User: The target is the thiamine phosphate synthase/TenI domain-containing protein from Thalassospira.

Target sequence: MDKALLKQARRLNLRNGGPNCPIPPIVLMTDDQRMPNPEAAIPALPRDSMVIFRHYDHPRRFQIAASLRTICRAKGIPFLVANDVSLALRLDADGMHFPEYRALTDPGIYQRIPEYFLHTSACHSLQTIRRLALLPKQIRPDSVLISPIFATQSHPGAKPMSNNKANQMIRACQQANMVPIGLGGISAQTIRNLRTSALASVAGIGFSVGSHLPSR

Starting minibinder: MSREELMEVLFKAYKALAEEAILKALEESETASEFFPRLLAIDDRAIAELIRRFGVTLMEALDAFGIFEKWFEDKYGDYFDEVLEEKKRRRER

A model of the two together, with the target as the first chain:
Amino acid sequence: MDKALLKQARRLNLRNGGPNCPIPPIVLMTDDQRMPNPEAAIPALPRDSMVIFRHYDHPRRFQIAASLRTICRAKGIPFLVANDVSLALRLDADGMHFPEYRALTDPGIYQRIPEYFLHTSACHSLQTIRRLALLPKQIRPDSVLISPIFATQSHPGAKPMSNNKANQMIRACQQANMVPIGLGGISAQTIRNLRTSALASVAGIGFSVGSHLPSR
Amino acid sequence: MSREELMEVLFKAYKALAEEAILKALEESETASEFFPRLLAIDDRAIAELIRRFGVTLMEALDAFGIFEKWFEDKYGDYFDEVLEEKKRRRER
């Protein structure tokens, strides 16, 4: 992992999340297309990291999740499972991540997870944050992934959100006691534009590569 | 009234309640720390006013807010970034 990126992420986390922030400075998002070897990616993470396992459509999703859960437990970092409550429970995960459509159409699913789970939600709009803030505290996410912060290779040509919109979302999270995590286009270069941001953590796919091949 | 027609009515009403107020809040604020709480308060009041005037549910008002949010970002997102950055530069000088 780039040392400057890590240093800045740690500064954001301490300043904006505080010493007892439940979300670490670094959040690795897995992806079955862009991270074909997630078992190699996790050992390279700093210990103040968290993993959100997505791999939504992978035919061996359970086997990969079980392997990653074992690696995360040995490293002592939280492991969250996206969208599948049964999978999370079977693996004794540390929490769950939900895609934005759950907040918009099916927030009742949040009552089906243990209260002790870390709970994160993807979020692309202030509307979603306002909907999440209406939830009872017991089922409201601990944290929101705000995306896209910067332009990404995942969606070439798509315009990232303005700083104005990102700051509105971050402040709405703070008012609702949800930790704001930035996602999308965050790199050693772009994180310099977050120096004064109120984000508490940063998320990405390419933070912990055992491979040094160019992604461009 | 169809859902689409309702959303159009609510969007126009939201725009009338919020657009100029947000622009004025930007003008009157010296810092982002001052501006963003004012912006969120304007949105809260506009959402509440849609409910009062039209008898819609909170979810319907939030849907109209979502339409306004996308429209506002398209129209003003870059402008607000430029204005807030310029104000920051003036203070630091």

All structures and binding effects here are computed by a model, not measured.

The first step is D81T. What does it do?

Model: Binder D81, in helix 3, rests against target S162 and N163 and hydrogen-bonds to the backbone of N163 and N164. With threonine, predicted affinity falls steeply. T81 makes no lasting contact, and the binder sits differently. Threonine probably cannot replace the carboxylate as a partner for backbone NH groups at the start of a target helix.

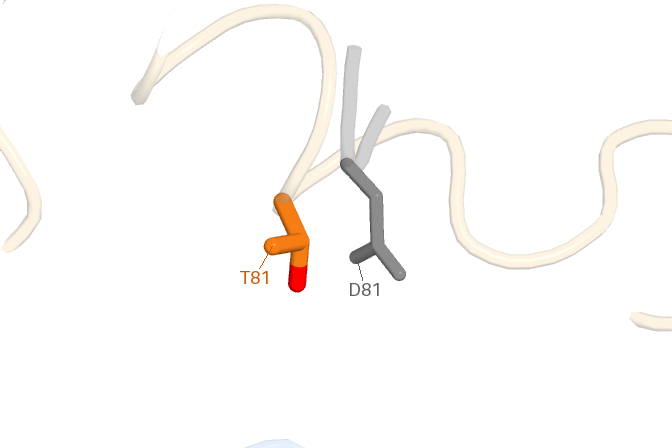
Overlay of D81T, with the old side chain gray and the new one orange; target residues, blue in other close-ups, are too distant to be drawn. Dashes in these pictures mark polar contacts in a single prediction; some don't hold up in repeat predictions, and the text doesn't count them.

User: What about D78E?

Model: D78, also in helix 3, forms a salt bridge with target K159. The mutation is predicted to be tolerated, with no real gain, so the parent sequence stays. E78 makes the same bridge, suggesting that the flexible lysine accommodates either length of acid.

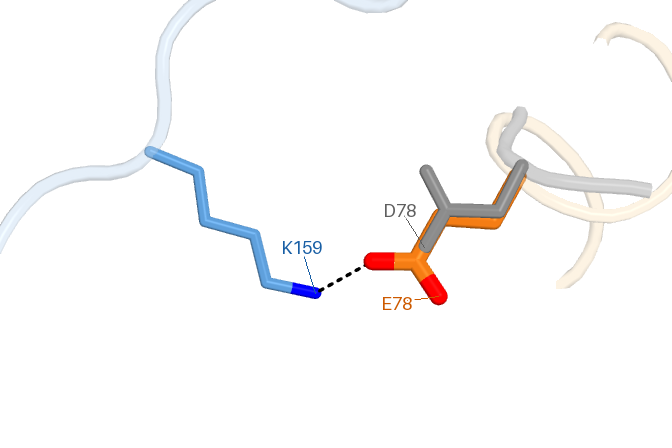
D78E beside target K159.

User: How does F65W fare?

Model: F65 in helix 3 lies against target L126, Q127 and R130. The variant is a much poorer predicted binder. It cannot be placed reliably on the target, so its contacts are unknown, but the larger indole may not fit where the phenyl ring does.

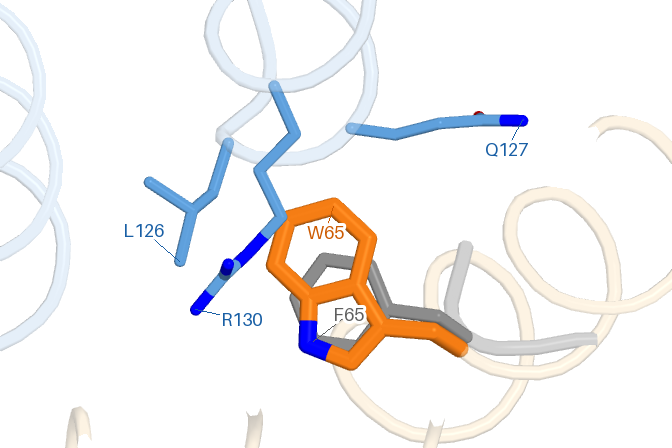
Overlay of F65W with target L126, Q127 and R130.

User: And F80V?

Model: F80, in helix 3, leans on target N164. Predicted affinity rises, and F80V enters the parent sequence. V80 touches the same residue, so the contacts alone do not explain the gain. A compact nonpolar group may simply fit more comfortably there than a ring.

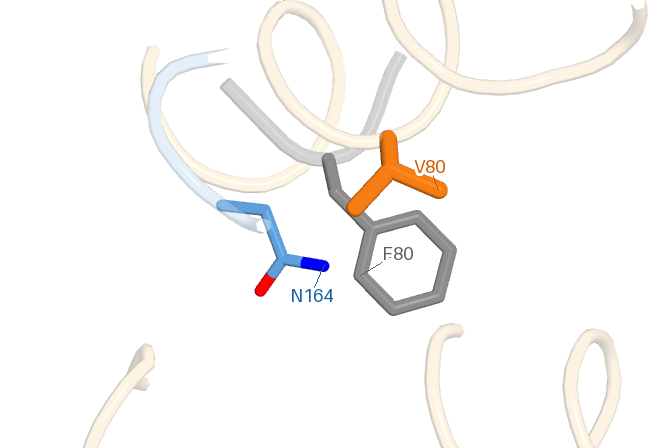
F80V next to target N164.

User: What happens with S33W?

Model: S33, in helix 2, only grazes target R171. This step is predicted to be damaging, and serine stays. W33 is just as marginal against R171, so the added bulk brings no new packing, though the cause of the loss is unclear.

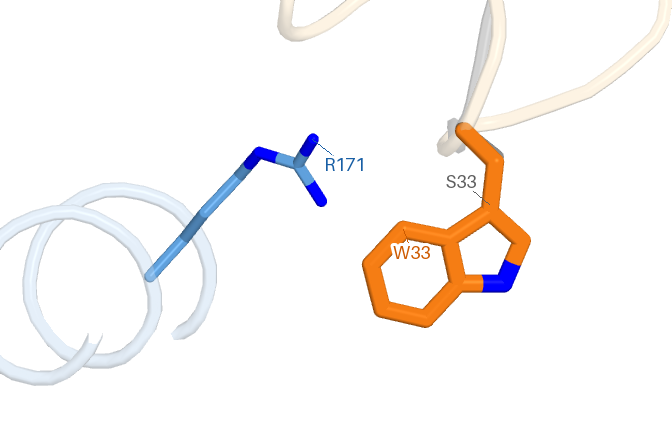
S33W with target R171.

User: What does D43Y do?

Model: D43 in helix 2 makes only glancing contact with target R130. Predicted affinity drops sharply, and no dependable bound structure emerges. Tyrosine may crowd the interface, or the negative charge near the arginine may matter more than such light contact suggests.

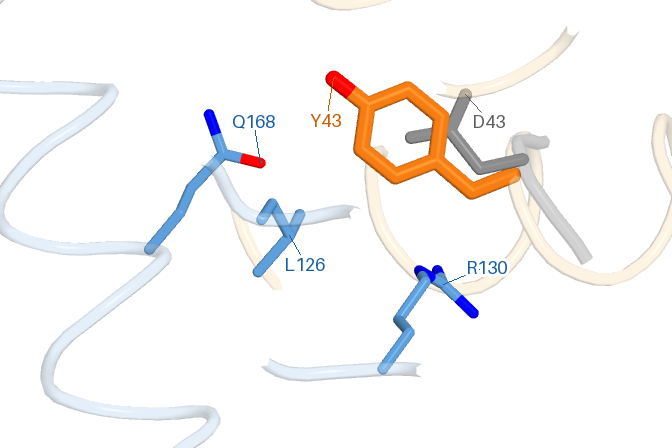
Overlay of D43Y with target L126, R130 and Q168.

User: How about D63G?

Model: D63, in helix 3, hydrogen-bonds to target Q127 and forms a salt bridge with R131. Glycine makes this a far poorer predicted binder. G63 has no stable contact, and binder F36 also loses its packing against target R171. Removing both polar interactions is the likely cause, and glycine may loosen the helix too.

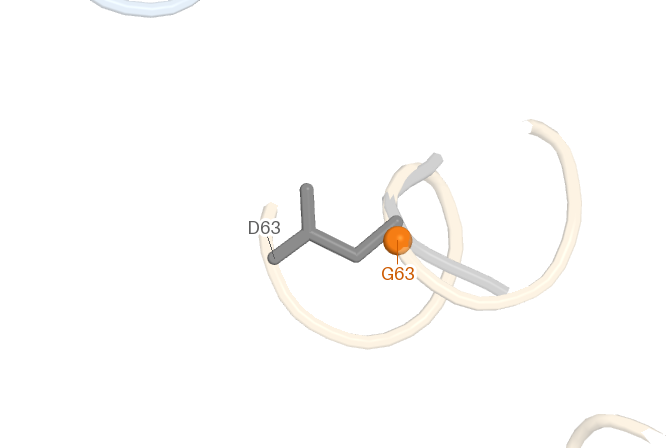
Overlay of D63G, with no target residue near enough to be drawn.

User: What comes of D81E?

Model: The parent sequence still has D81, touching target S162 and N163 and bonded to the backbone of N163 and N164. The mutation is predicted to be severely damaging. Yet E81 keeps those interactions, and both it and binder F36 gain packing against target N164. The contacts do not account for the loss; perhaps the longer side chain reaches the same backbone only under strain.

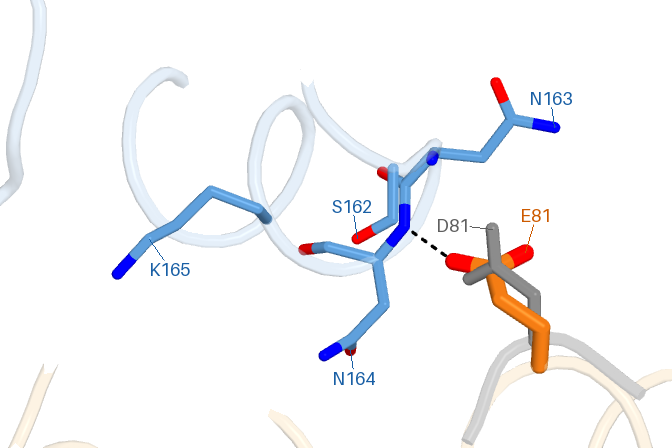
D81E among target S162, N163, N164 and K165.

User: And E73W?

Model: E73 in helix 3 hydrogen-bonds to both the backbone and side chain of target S162, and lies against S162 and K165. Predicted affinity falls a long way. W73 instead contacts target N164 and K165 and hydrogen-bonds to Q168. Binder L62 also gains contact with target R131, and binder D81 a hydrogen bond to target N164. These additions apparently cannot make up for losing the carboxylate's hold on the target loop.

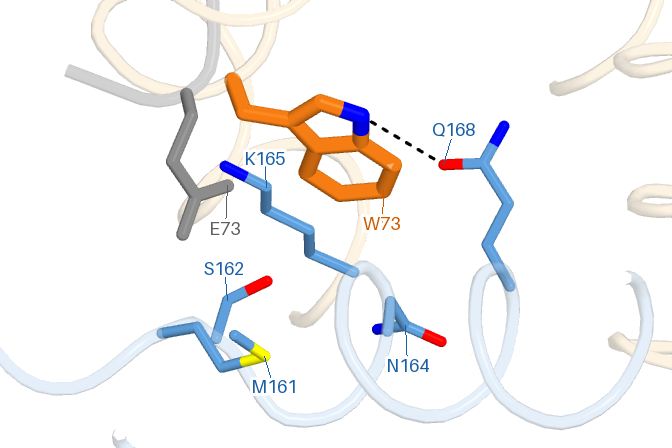
E73W with target M161, S162, N164, K165 and Q168.

User: What is the effect of V80N?

Model: V80, carried forward in helix 3, sits against target N164. With asparagine, the design is a much poorer predicted binder, and its placement is too uncertain to read contacts from. Since valine beats both phenylalanine and the similarly sized asparagine, the position seems to favor a side chain both small and nonpolar, despite its polar neighbor.

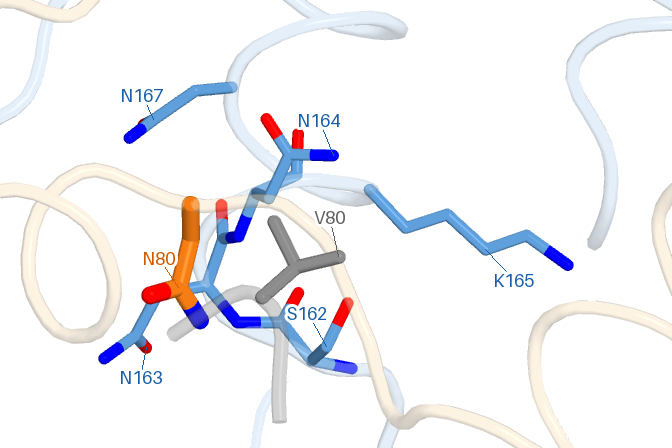
Overlay of V80N with target S162, N163, N164, K165 and N167.

User: How does E69N turn out?

Model: E69, in helix 3, touches target S125, L126 and K165, hydrogen-bonds to the backbone of L126 and Q127, and forms a salt bridge with K165. This step is predicted to be very damaging. The binder adopts another pose, in which N69 merely brushes target S67. A shorter, neutral side chain probably cannot engage both the backbone and the lysine.

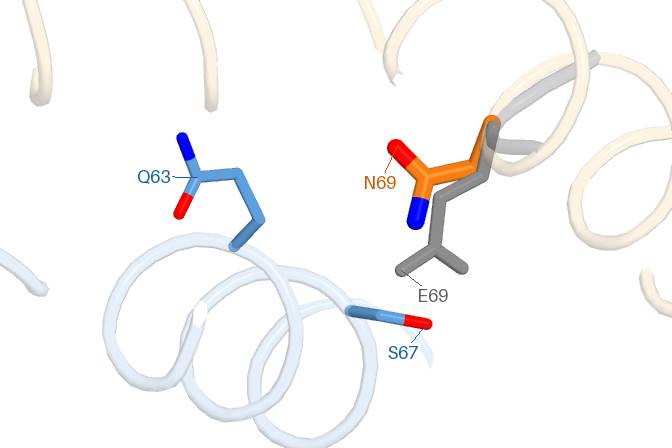
Overlay of E69N with target Q63 and S67.

User: What about L62F?

Model: L62 in helix 3 rests on target R130, and its backbone hydrogen-bonds to target Q127. There is a large fall in predicted affinity. F62 keeps the backbone bond but lies against target R131 and L134 in place of R130. The rigid ring may be unable to occupy leucine's space beside that arginine.

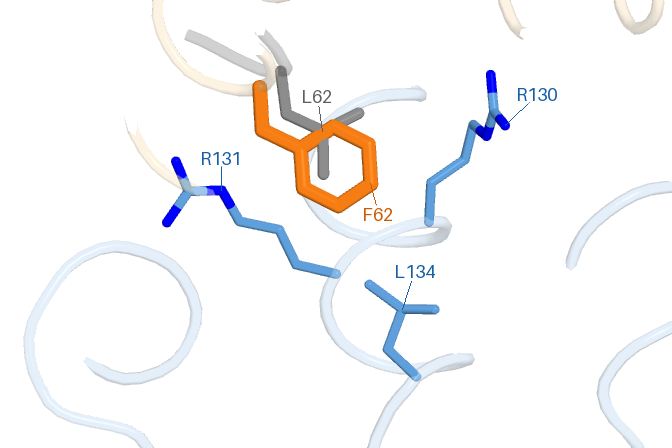
L62F near target R130, R131 and L134.

User: What does I47Q change?

Model: In the parent sequence, I47 of helix 2 only skims target R130. Predicted affinity is about unchanged, so isoleucine stays. Q47 does hydrogen-bond to R130, but an exposed bond may gain little over those both groups would make with water.

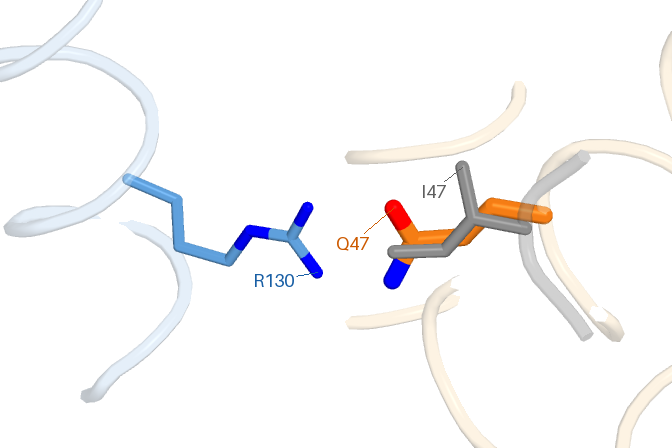
I47Q beside target R130.

User: How does D81I fare?

Model: D81 again starts out against target S162 and N163, hydrogen-bonded to the backbone of N163 and N164. Isoleucine gives a far poorer predicted binder, with no reliable placement on the target. Its side chain cannot hydrogen-bond, and together with threonine and glutamate it suggests that both aspartate's charge and its short reach matter.

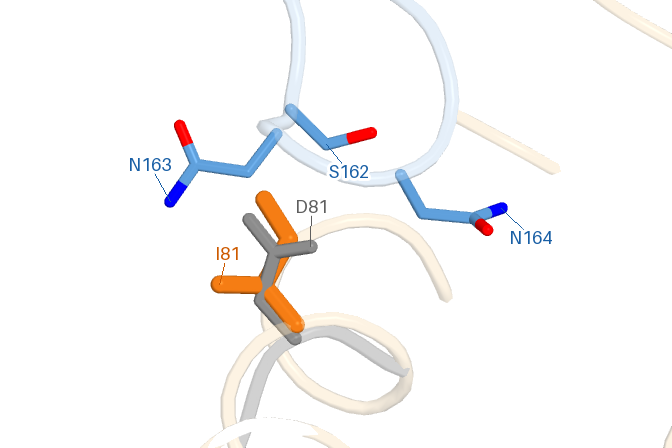
Overlay of D81I with target S162, N163 and N164.

User: And L39Q?

Model: L39, in helix 2, lies against target Q168. The variant is a better predicted binder and becomes the parent sequence. Q39 keeps that packing and hydrogen-bonds to target N164 and Q168. Nearby, binder F36 gains contact with target N164 and a backbone hydrogen bond to Q168, and binder P37 meets target R171, while binder E69 stops packing against target K165. Glutamine probably suits this amide-rich surface because it both donates and accepts hydrogen bonds.

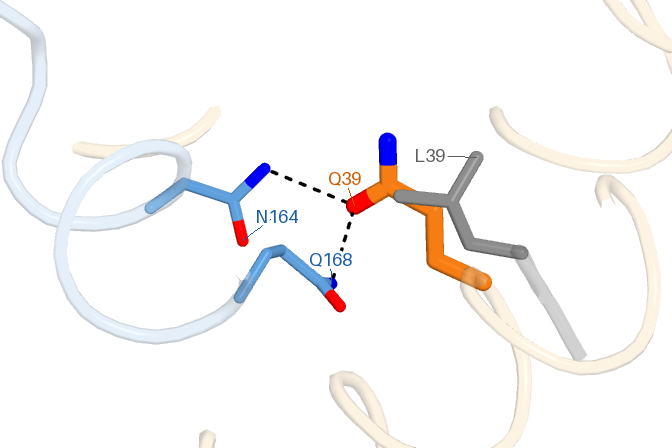
L39Q with target N164 and Q168.

User: What does F36V do?

Model: F36, in helix 2, lies across target N164, N167, Q168 and R171, and its backbone hydrogen-bonds to Q168. The mutation is predicted to be advantageous and joins the parent sequence. V36 still touches N167, Q168 and R171 but gives up the backbone bond and N164, which binder F35 now meets. The smaller side chain may let the helix settle more comfortably against the target.

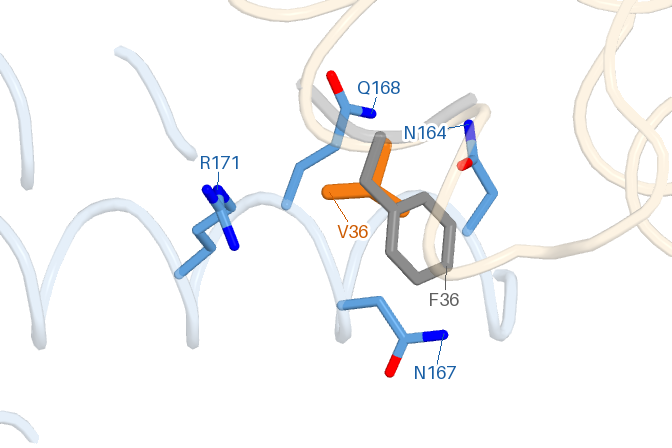
F36V among target N164, N167, Q168 and R171.

User: Which design comes out best, and what does this target want from a binder?

Model: The best carries F36V, L39Q and F80V. It is a far better predicted binder than the start, with a confidently modelled interface.

Final sequence: MSREELMEVLFKAYKALAEEAILKALEESETASEFVPRQLAIDDRAIAELIRRFGVTLMEALDAFGIFEKWFEDKYGDYVDEVLEEKKRRRER

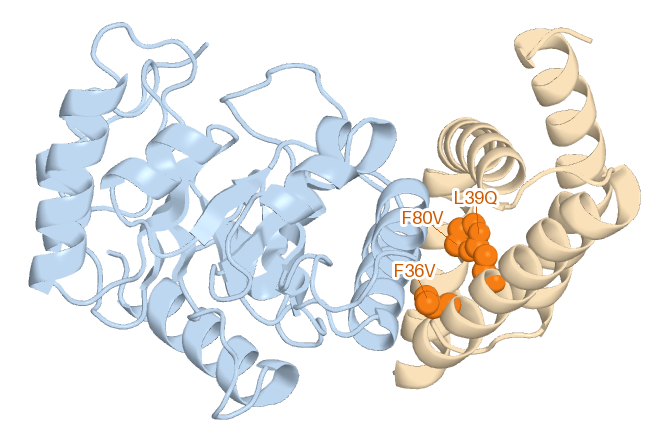
The final complex, with the target pale blue, the binder pale orange and the changed side chains V36, Q39 and V80 as orange spheres.

The predictions favor acids along binder helix 3: D63 for target Q127 and R131, E69 for target K165 and the backbone of L126 and Q127, E73 for target S162, and specifically aspartate at 81 for the backbone of target N163 and N164. Either acid serves at 78. Binder L62 and F65 supply packing around target R130, where position 47 accepts isoleucine or glutamine. Against the target helix bearing N164 and Q168, valine is favored at binder positions 36 and 80, and a hydrogen-bonding glutamine at 39.

They argue against larger aromatic side chains at binder positions 33, 43, 62, 65 and 73, asparagine at 80, and removing the acids at 63, 69 or 81. Extra contacts alone do not ensure higher predicted affinity.